# Mutations in a nanobody against a Spiribacter glutaredoxin family protein

Target, a glutaredoxin family protein from Spiribacter sp. 2438: MKVMHFYTTEGCRLCDEALQWVIPIMERLSVKLEVIEIMDEASLEKAYGERIPVLAWSHGAESLDWPFDRAAVYRFGMHS

Starting nanobody, numbered sequentially along its chain: EVQLVESGGGLVQAGGSLRLFCAASGFTVSTYVMAWLRQAPGKRREWVALIDPDGDTYYADSVKDRFTISRDNAKNTVSLQMNSLKPEDTAIYFCARLNSSDNGLWGQGTQVTVSS

The two are predicted to dock like this:
């Protein structure tokens, strides 16, 4: 099963707003979406702390960095 | 049983218009993300336009404001209106039902050729 990670942190209002419209896109594409708190791990905070929100495939090197719109999210989710 | 069939392609002069049609059978187009992709000779297949179940539409930058994707739920079809055509729009155009893979389901394509 393909899994998409949505990297965020508690208190990121921009991330919360983006997540609201990212969720239905992932559902429509039949992609499992996991929301990942970056502050729970130092390596994630270092990698993503100034980049969030970020979408990334769990088993790939590719990521989609903010800013992104619905078209970019559809395109990224279609490419596995 | 599930099938997509593209039509409406042809030869057109630069600046002209064409309308492509995609007839779906075996599923309801309004419940899926439907898209048009294209592939020019020697190039990779690229996304052109999509329409989601909410009816929202999205376009590649290269075709924005010139192409319009639409859906006819009664006929179970998706169409692509192409205006102000350029020679670089020459390609085989494919209709697709999108899922977590690249296309999941797509048709055989219809050729569009734009002459200068």
């Amino acid at each position: 099963m393909k899994v998409m990670h949505f990297y965020t942190t508690e208190g990121c209002r921009l991330c919360d707003e983006a997540l609201q419209w990212v969720i239905p896109i992932m559902e429509r594409l039949s992609v499992k979406l996991e929301v990942i708190e970056i502050m729970d791990e130092a390596s994630l905070e270092k990698a993503y702390g100034e980049r969030i929100p970020v979408l990334a495939w769990s088993h790939g090197a590719e990521s989609l960095d903010w800013p992104f719109d619905r078209a970019a999210v559809y395109r990224f989710g279609m490419h596995s | 049983e599930v099938q997509l069939v593209e039509s409406g392609g042809g030869l057109v002069q630069a600046g002209g218009s064409l309308r492509l049609f995609c007839a779906a059978s075996g599923f309801t187009v309004s419940t899926y993300v439907m898209a048009w992709l294209r592939q020019a000779p020697g190039k990779r297949r690229e996304w052109v336009a999509l329409i989601d179940p909410d009816g929202d539409t999205y376009y590649a930058d290269s075709v924005k404001d010139r192409f319009t994707i639409s859906r006819d739920n009664a006929k179970n079809t998706v169409s692509l209106q192409m205006n102000s055509l350029k020679p670089e729009d020459t390609a085989i155009y494919f209709c697709a039902r999108l899922n977590s893979s690249d296309n999941g389901l797509w048709g055989q394509g219809t050729q569009v050729t734009v002459s200068s």

All structures were modeled, and all binding outcomes were predicted from them rather than measured.

1. In the model, L98F appeared to leave the binder better at binding the target. Leu98, in the binder's CDR3 loop, had rested against target Met78. Phe98 kept that contact and also reached target Leu29, suggesting that the ring bridged the two hydrophobic side chains. This mutant became the working design.

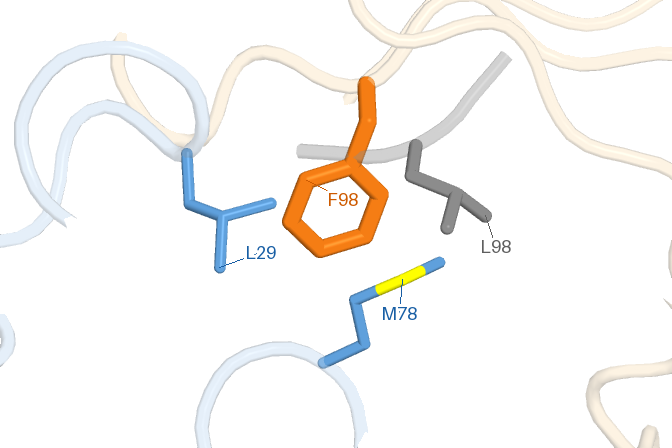
L98F beside target Leu29 and Met78, with the old side chain gray, the new one orange and target residues blue. Here and below, any dashes link polar atoms that lie close in one sampled model; the description keeps to bonds found in a majority of the models.

2. For the L50I/Y58R mutant, predicted binding was far worse. In the binder's CDR2, Leu50 had touched target Tyr74 and Met78, while Tyr58 lay against Arg70, Ala71 and Tyr74 of the same target helix. No reliable complex emerged. Placing a positive charge near Arg70 may have contributed, but the mutations were not separated.

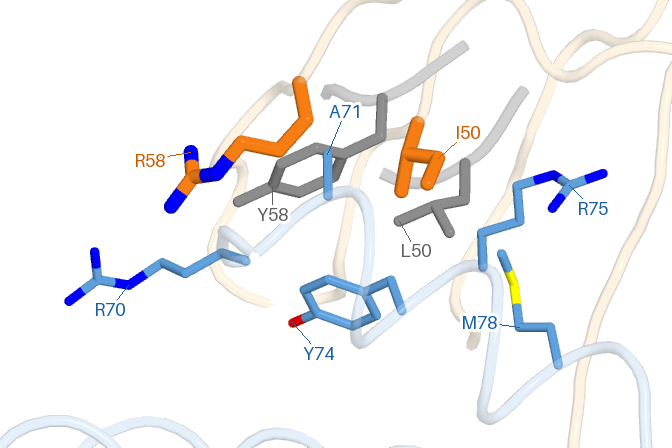
L50I/Y58R with target Arg70, Ala71, Tyr74, Arg75 and Met78.

3. The binder with Y58W/F98V was expected to bind far less avidly than the working design. It enlarged the ring facing target Arg70, Ala71 and Tyr74 and removed the one facing Leu29 and Met78. Its placement was uncertain, so no contacts could explain the loss.

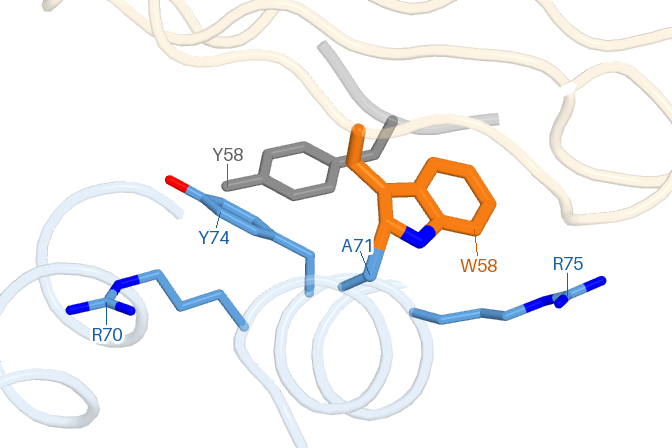
Y58W with target Arg70, Ala71, Tyr74 and Arg75.

4. For L50T/S100W, modeled binding improved greatly. Binder Ser100 had only grazed the target, whereas Trp100 packed against target Lys2, Leu29, Val31, Trp57, Met78 and Ser80. It also hydrogen-bonded to the backbone of target Gly77 and, main chain to main chain, to Leu29. Thr50 kept the partners of Leu50, so burial of the large ring seemed the likelier cause, although it was not tested alone. Both mutations were carried forward.

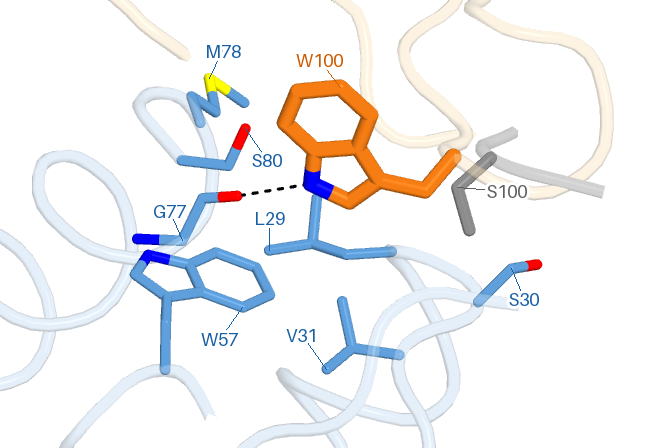
S100W among target Leu29, Val31, Trp57, Gly77, Met78 and Ser80.

5. The predicted outcome for P53D/F98H/N99F, set against the working design, was a large loss. Binder Pro53 had leaned on target Arg28, Phe98 had covered target Leu29 and Met78, and Asn99 had hydrogen-bonded to target Ser30. The mutant could not be positioned with confidence. Histidine is more polar than phenylalanine, and a phenyl ring cannot replace an amide's hydrogen bond, so either CDR3 mutation could have hurt.

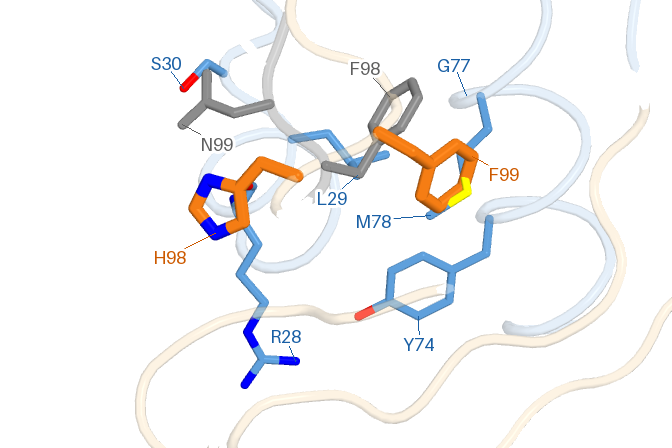
F98H/N99F laid onto the earlier design's pose, near target Leu29, Ser30 and Met78.

6. Once N99D/W100Y was made, the computed interaction was strengthened. Binder Asp99 kept the hydrogen bond to target Ser30. Tyr100 preserved both bonds to the target backbone and now packed against target Gly77, while giving up Met78 and Ser80. These modest shifts did not clearly explain the gain. The pair joined the working design.

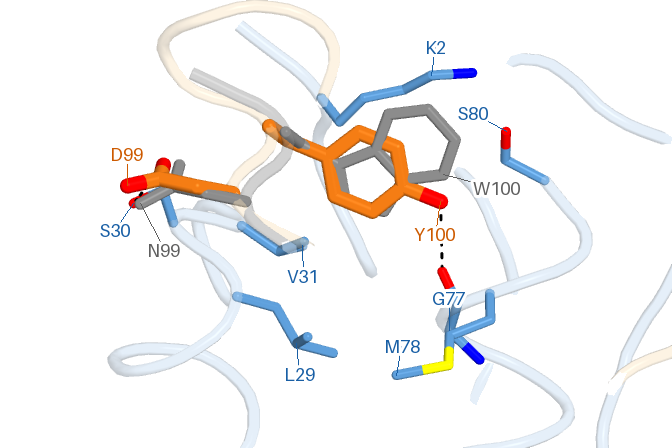
N99D/W100Y with target Lys2, Leu29, Ser30, Val31 and Gly77.

7. In the model, F98V/Y100W appeared to make the binder worse. Val98 still touched target Leu29 and Met78. Trp100 sat differently than in mutant 4, reaching target Met26, Val73 and Tyr74, perhaps because valine left it room. However, the hydrogen bond to target Gly77 disappeared, as did some helix packing by binder Val33, Ala35 and Thr50, which may have outweighed the new contacts.

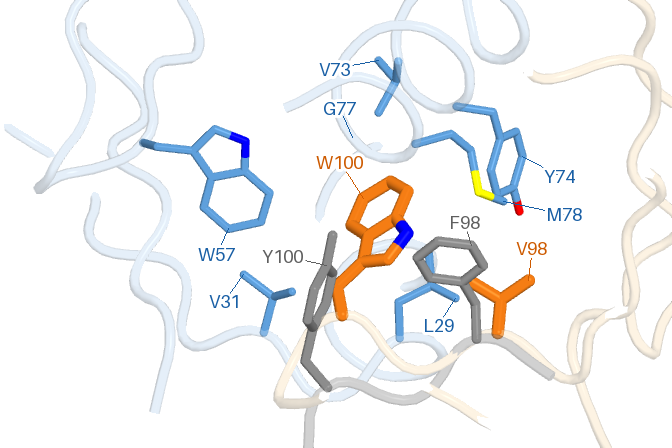
F98V/Y100W with target Leu29, Val73, Tyr74, Gly77 and Met78.

8. With Y58I/F98K, the interface was predicted to bind far worse. The binder lost the aromatic rings that had met target Tyr74 and Met78, and no dependable arrangement was found. Burying a charged lysine between target Leu29 and Met78 would plausibly be costly, though its share of the loss was unknown.

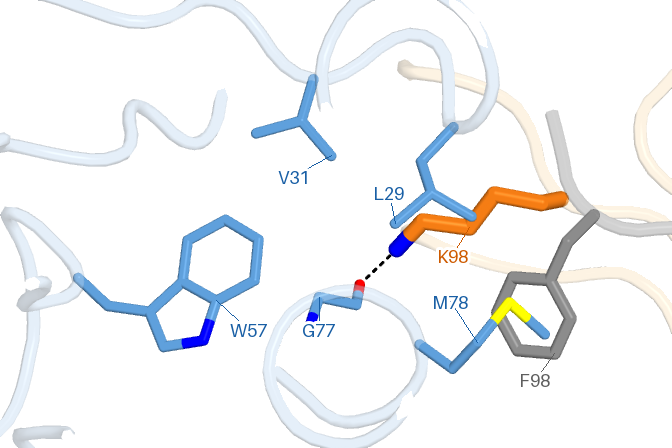
F98K near target Leu29, Val31, Trp57, Gly77 and Met78.

9. The F98W/D99E binder was expected to hold the target far less avidly than the working design. Both side chains grew, one facing target Leu29 and Met78 and the other facing Ser30, and the model settled on no clear complex. Crowding at either site was a possible cause.

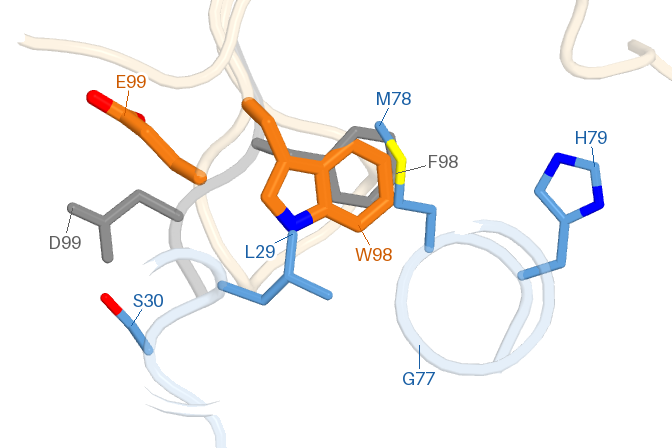
F98W/D99E near target Leu29, Ser30 and Met78.

10. For P53Q/D99K, predicted binding deteriorated sharply. Binder Gln53 scarcely reached target Arg28, against which proline had packed, and Lys99 touched target Ser30 without hydrogen-bonding to it. Neighboring binder Tyr100 lost its packing on target Leu29 and Gly77 and its bond to the latter, suggesting that the disturbance spread along the loop.

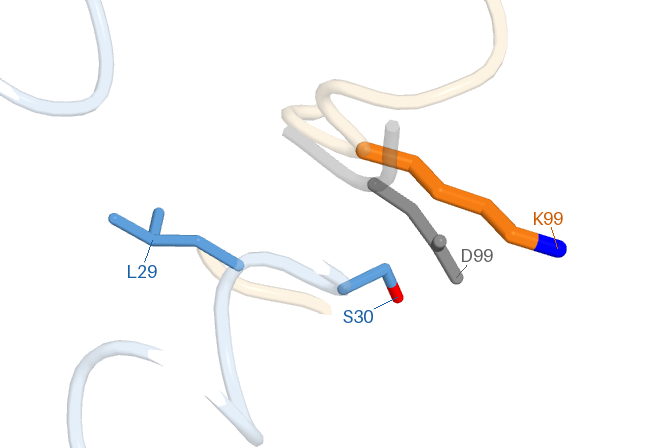
D99K beside target Leu29 and Ser30.

11. Relative to the working design, the computed result for T50I/S101M was a heavy loss. Binder Ile50 met target Tyr74 and Met78 as threonine had, while Met101 lacked even serine's faint contact with target Ser30. Binder Asp52 regained a hydrogen bond to Tyr74, but Asp99 lost its bond to Ser30, and binder Ala35 and Trp47 lost some helix contacts. The bulkier residues may have shifted the binder's seating.

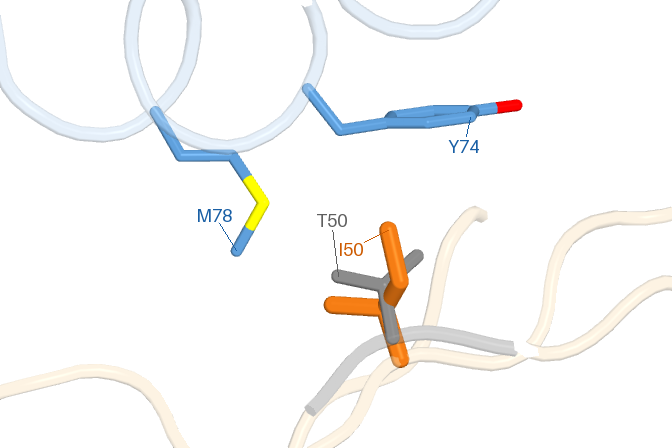
T50I against target Tyr74 and Met78.

12. Once D52N/S101R was introduced, the modeled interaction was severely undermined. Binder Asp52 had formed a salt bridge with target Arg28, which neutral asparagine cannot reproduce, and arginine added bulk and charge near target Ser30. Without a trustworthy structure, neither effect could be confirmed.

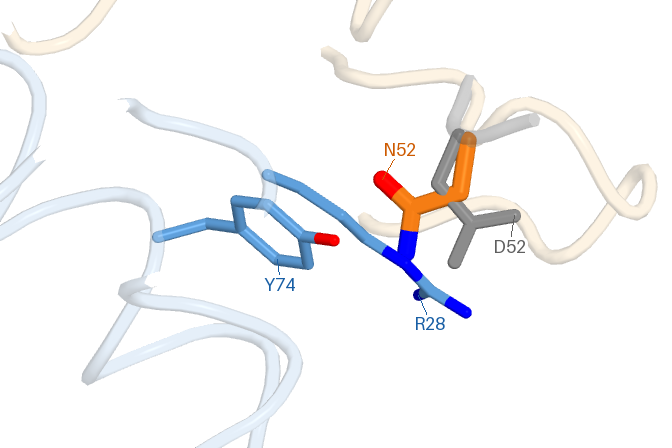
D52N laid onto the earlier design's pose, beside target Arg28 and Tyr74.

13. In the model, Y100W/S101N/G104S appeared to weaken binding. Binder Trp100 resumed the contacts seen in mutant 4, trading packing on target Gly77 for Met78 and Ser80. Asn101 rested on target Ser30, and position 104 had no lasting target contact before or after. Together with mutant 6, this hinted that tyrosine suited position 100 better while Phe98 was present.

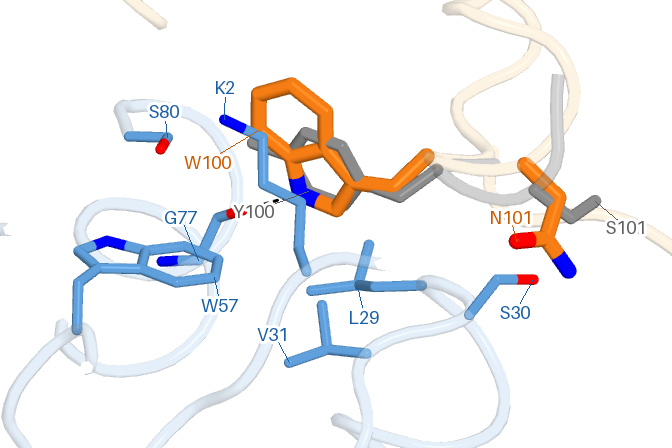
Y100W/S101N with target Lys2, Leu29, Ser30, Trp57 and Ser80.

14. For the Y58F/D99R mutant, computed binding was much poorer. The binder lost a hydroxyl from the ring lying on target Arg70, Ala71 and Tyr74, and the short acid bonded to target Ser30 became a long base. No convincing complex formed. The charge reversal echoed mutant 10, but neither case isolated it.

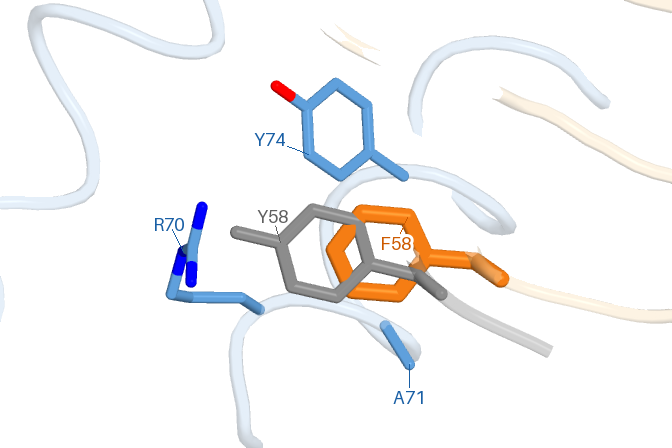
Y58F against target Arg70, Ala71 and Tyr74.

15. The binder with F98L was expected to bind far less avidly than the working design. Removing the ring from target Leu29 and Met78 left the binding geometry unresolved. This single reversal agreed with mutant 1 in favoring phenylalanine over leucine.

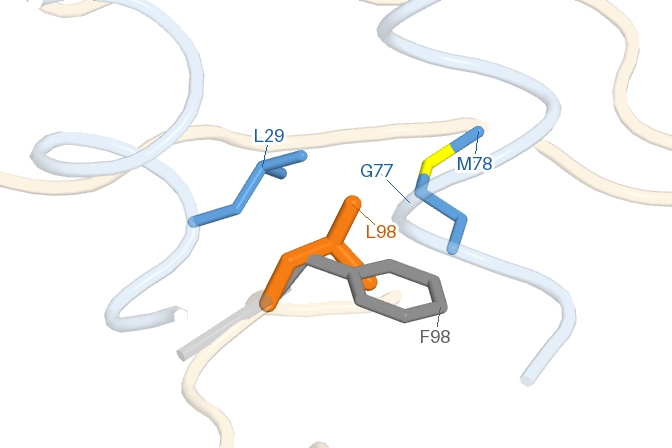
F98L near target Leu29, Gly77 and Met78.

16. For Y100S/S101P, modeled binding deteriorated greatly. Binder Ser100 only brushed target Leu29 and Ser30, losing tyrosine's broad packing and both hydrogen bonds. Pro101 reached target Val31 and Trp57, but apparently could not stand in for the missing ring.

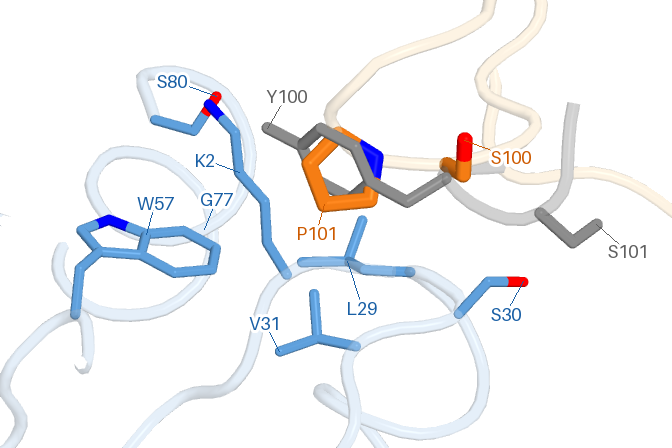
Y100S/S101P with target Leu29, Ser30, Val31 and Trp57.

17. The predicted outcome for F98V/Y100W/G104S, compared with the working design, was a gain. Binder Val98 kept target Leu29 and Met78 as partners, and Trp100 reached target Met26, Val73 and Tyr74 while forgoing the bond to Gly77. Only G104S distinguished this mutant from mutant 7, yet Ser104 made no stable target contact. It may have acted through the shape of CDR3, since binder Ser101 now packed on target Met1 and hydrogen-bonded to the backbone of Lys2. All three mutations were kept.

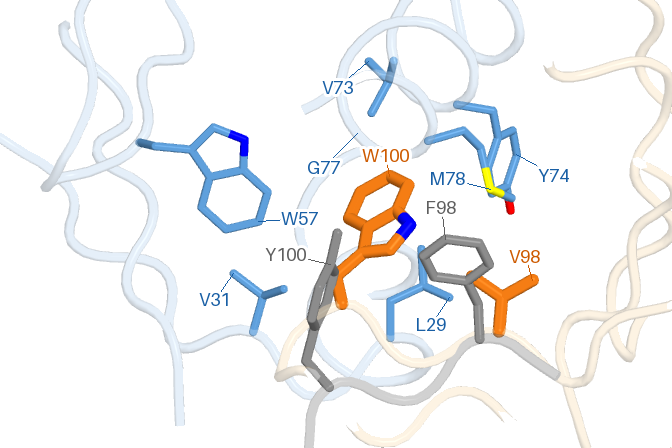
F98V/Y100W with target Leu29, Val31, Trp57, Val73, Tyr74 and Met78.

Mutant 17 was the best design overall. It differed from the start by L50T/L98V/N99D/S100W/G104S, had a confidently modeled interface, and was predicted to bind far better than the starting nanobody.

Final sequence: EVQLVESGGGLVQAGGSLRLFCAASGFTVSTYVMAWLRQAPGKRREWVATIDPDGDTYYADSVKDRFTISRDNAKNTVSLQMNSLKPEDTAIYFCARVDWSDNSLWGQGTQVTVSS

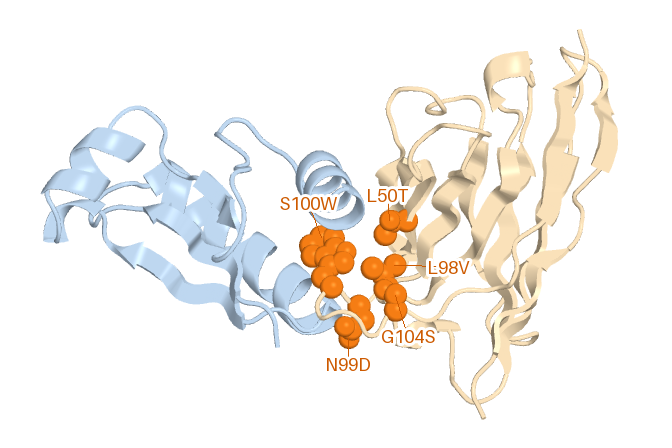
The final complex, with the target pale blue, the binder pale orange and side chains that differ from the start as orange spheres.

The predictions favored a large aromatic residue at binder position 100, lying against target Leu29, Val31 and Trp57, with a main-chain hydrogen bond to Leu29. They also favored a hydrophobic residue at binder position 98 against target Leu29 and Met78. These choices appeared coupled: Phe98 did well with Tyr100, whereas Val98 with Trp100 surpassed that pair only when Ser104 was present. A short hydrogen-bonding residue, aspartate or asparagine, suited position 99 opposite target Ser30.

Outside CDR3, the best predicted binder kept Asp52 and Asp54 in salt bridges with target Arg28, with Val33 and Pro53 packed alongside. Its Trp47, small Thr50 and aromatic Tyr58 lay along the target helix bearing Tyr74. The predictions most directly disfavored leucine at position 98. They also disfavored mutants with polar residues or tryptophan at 98, long or bulky residues at 99, serine at 100, isoleucine at 50, or replacements of Asp52, Pro53, Tyr58 or Ser101, although each of those changes was tested only in combination.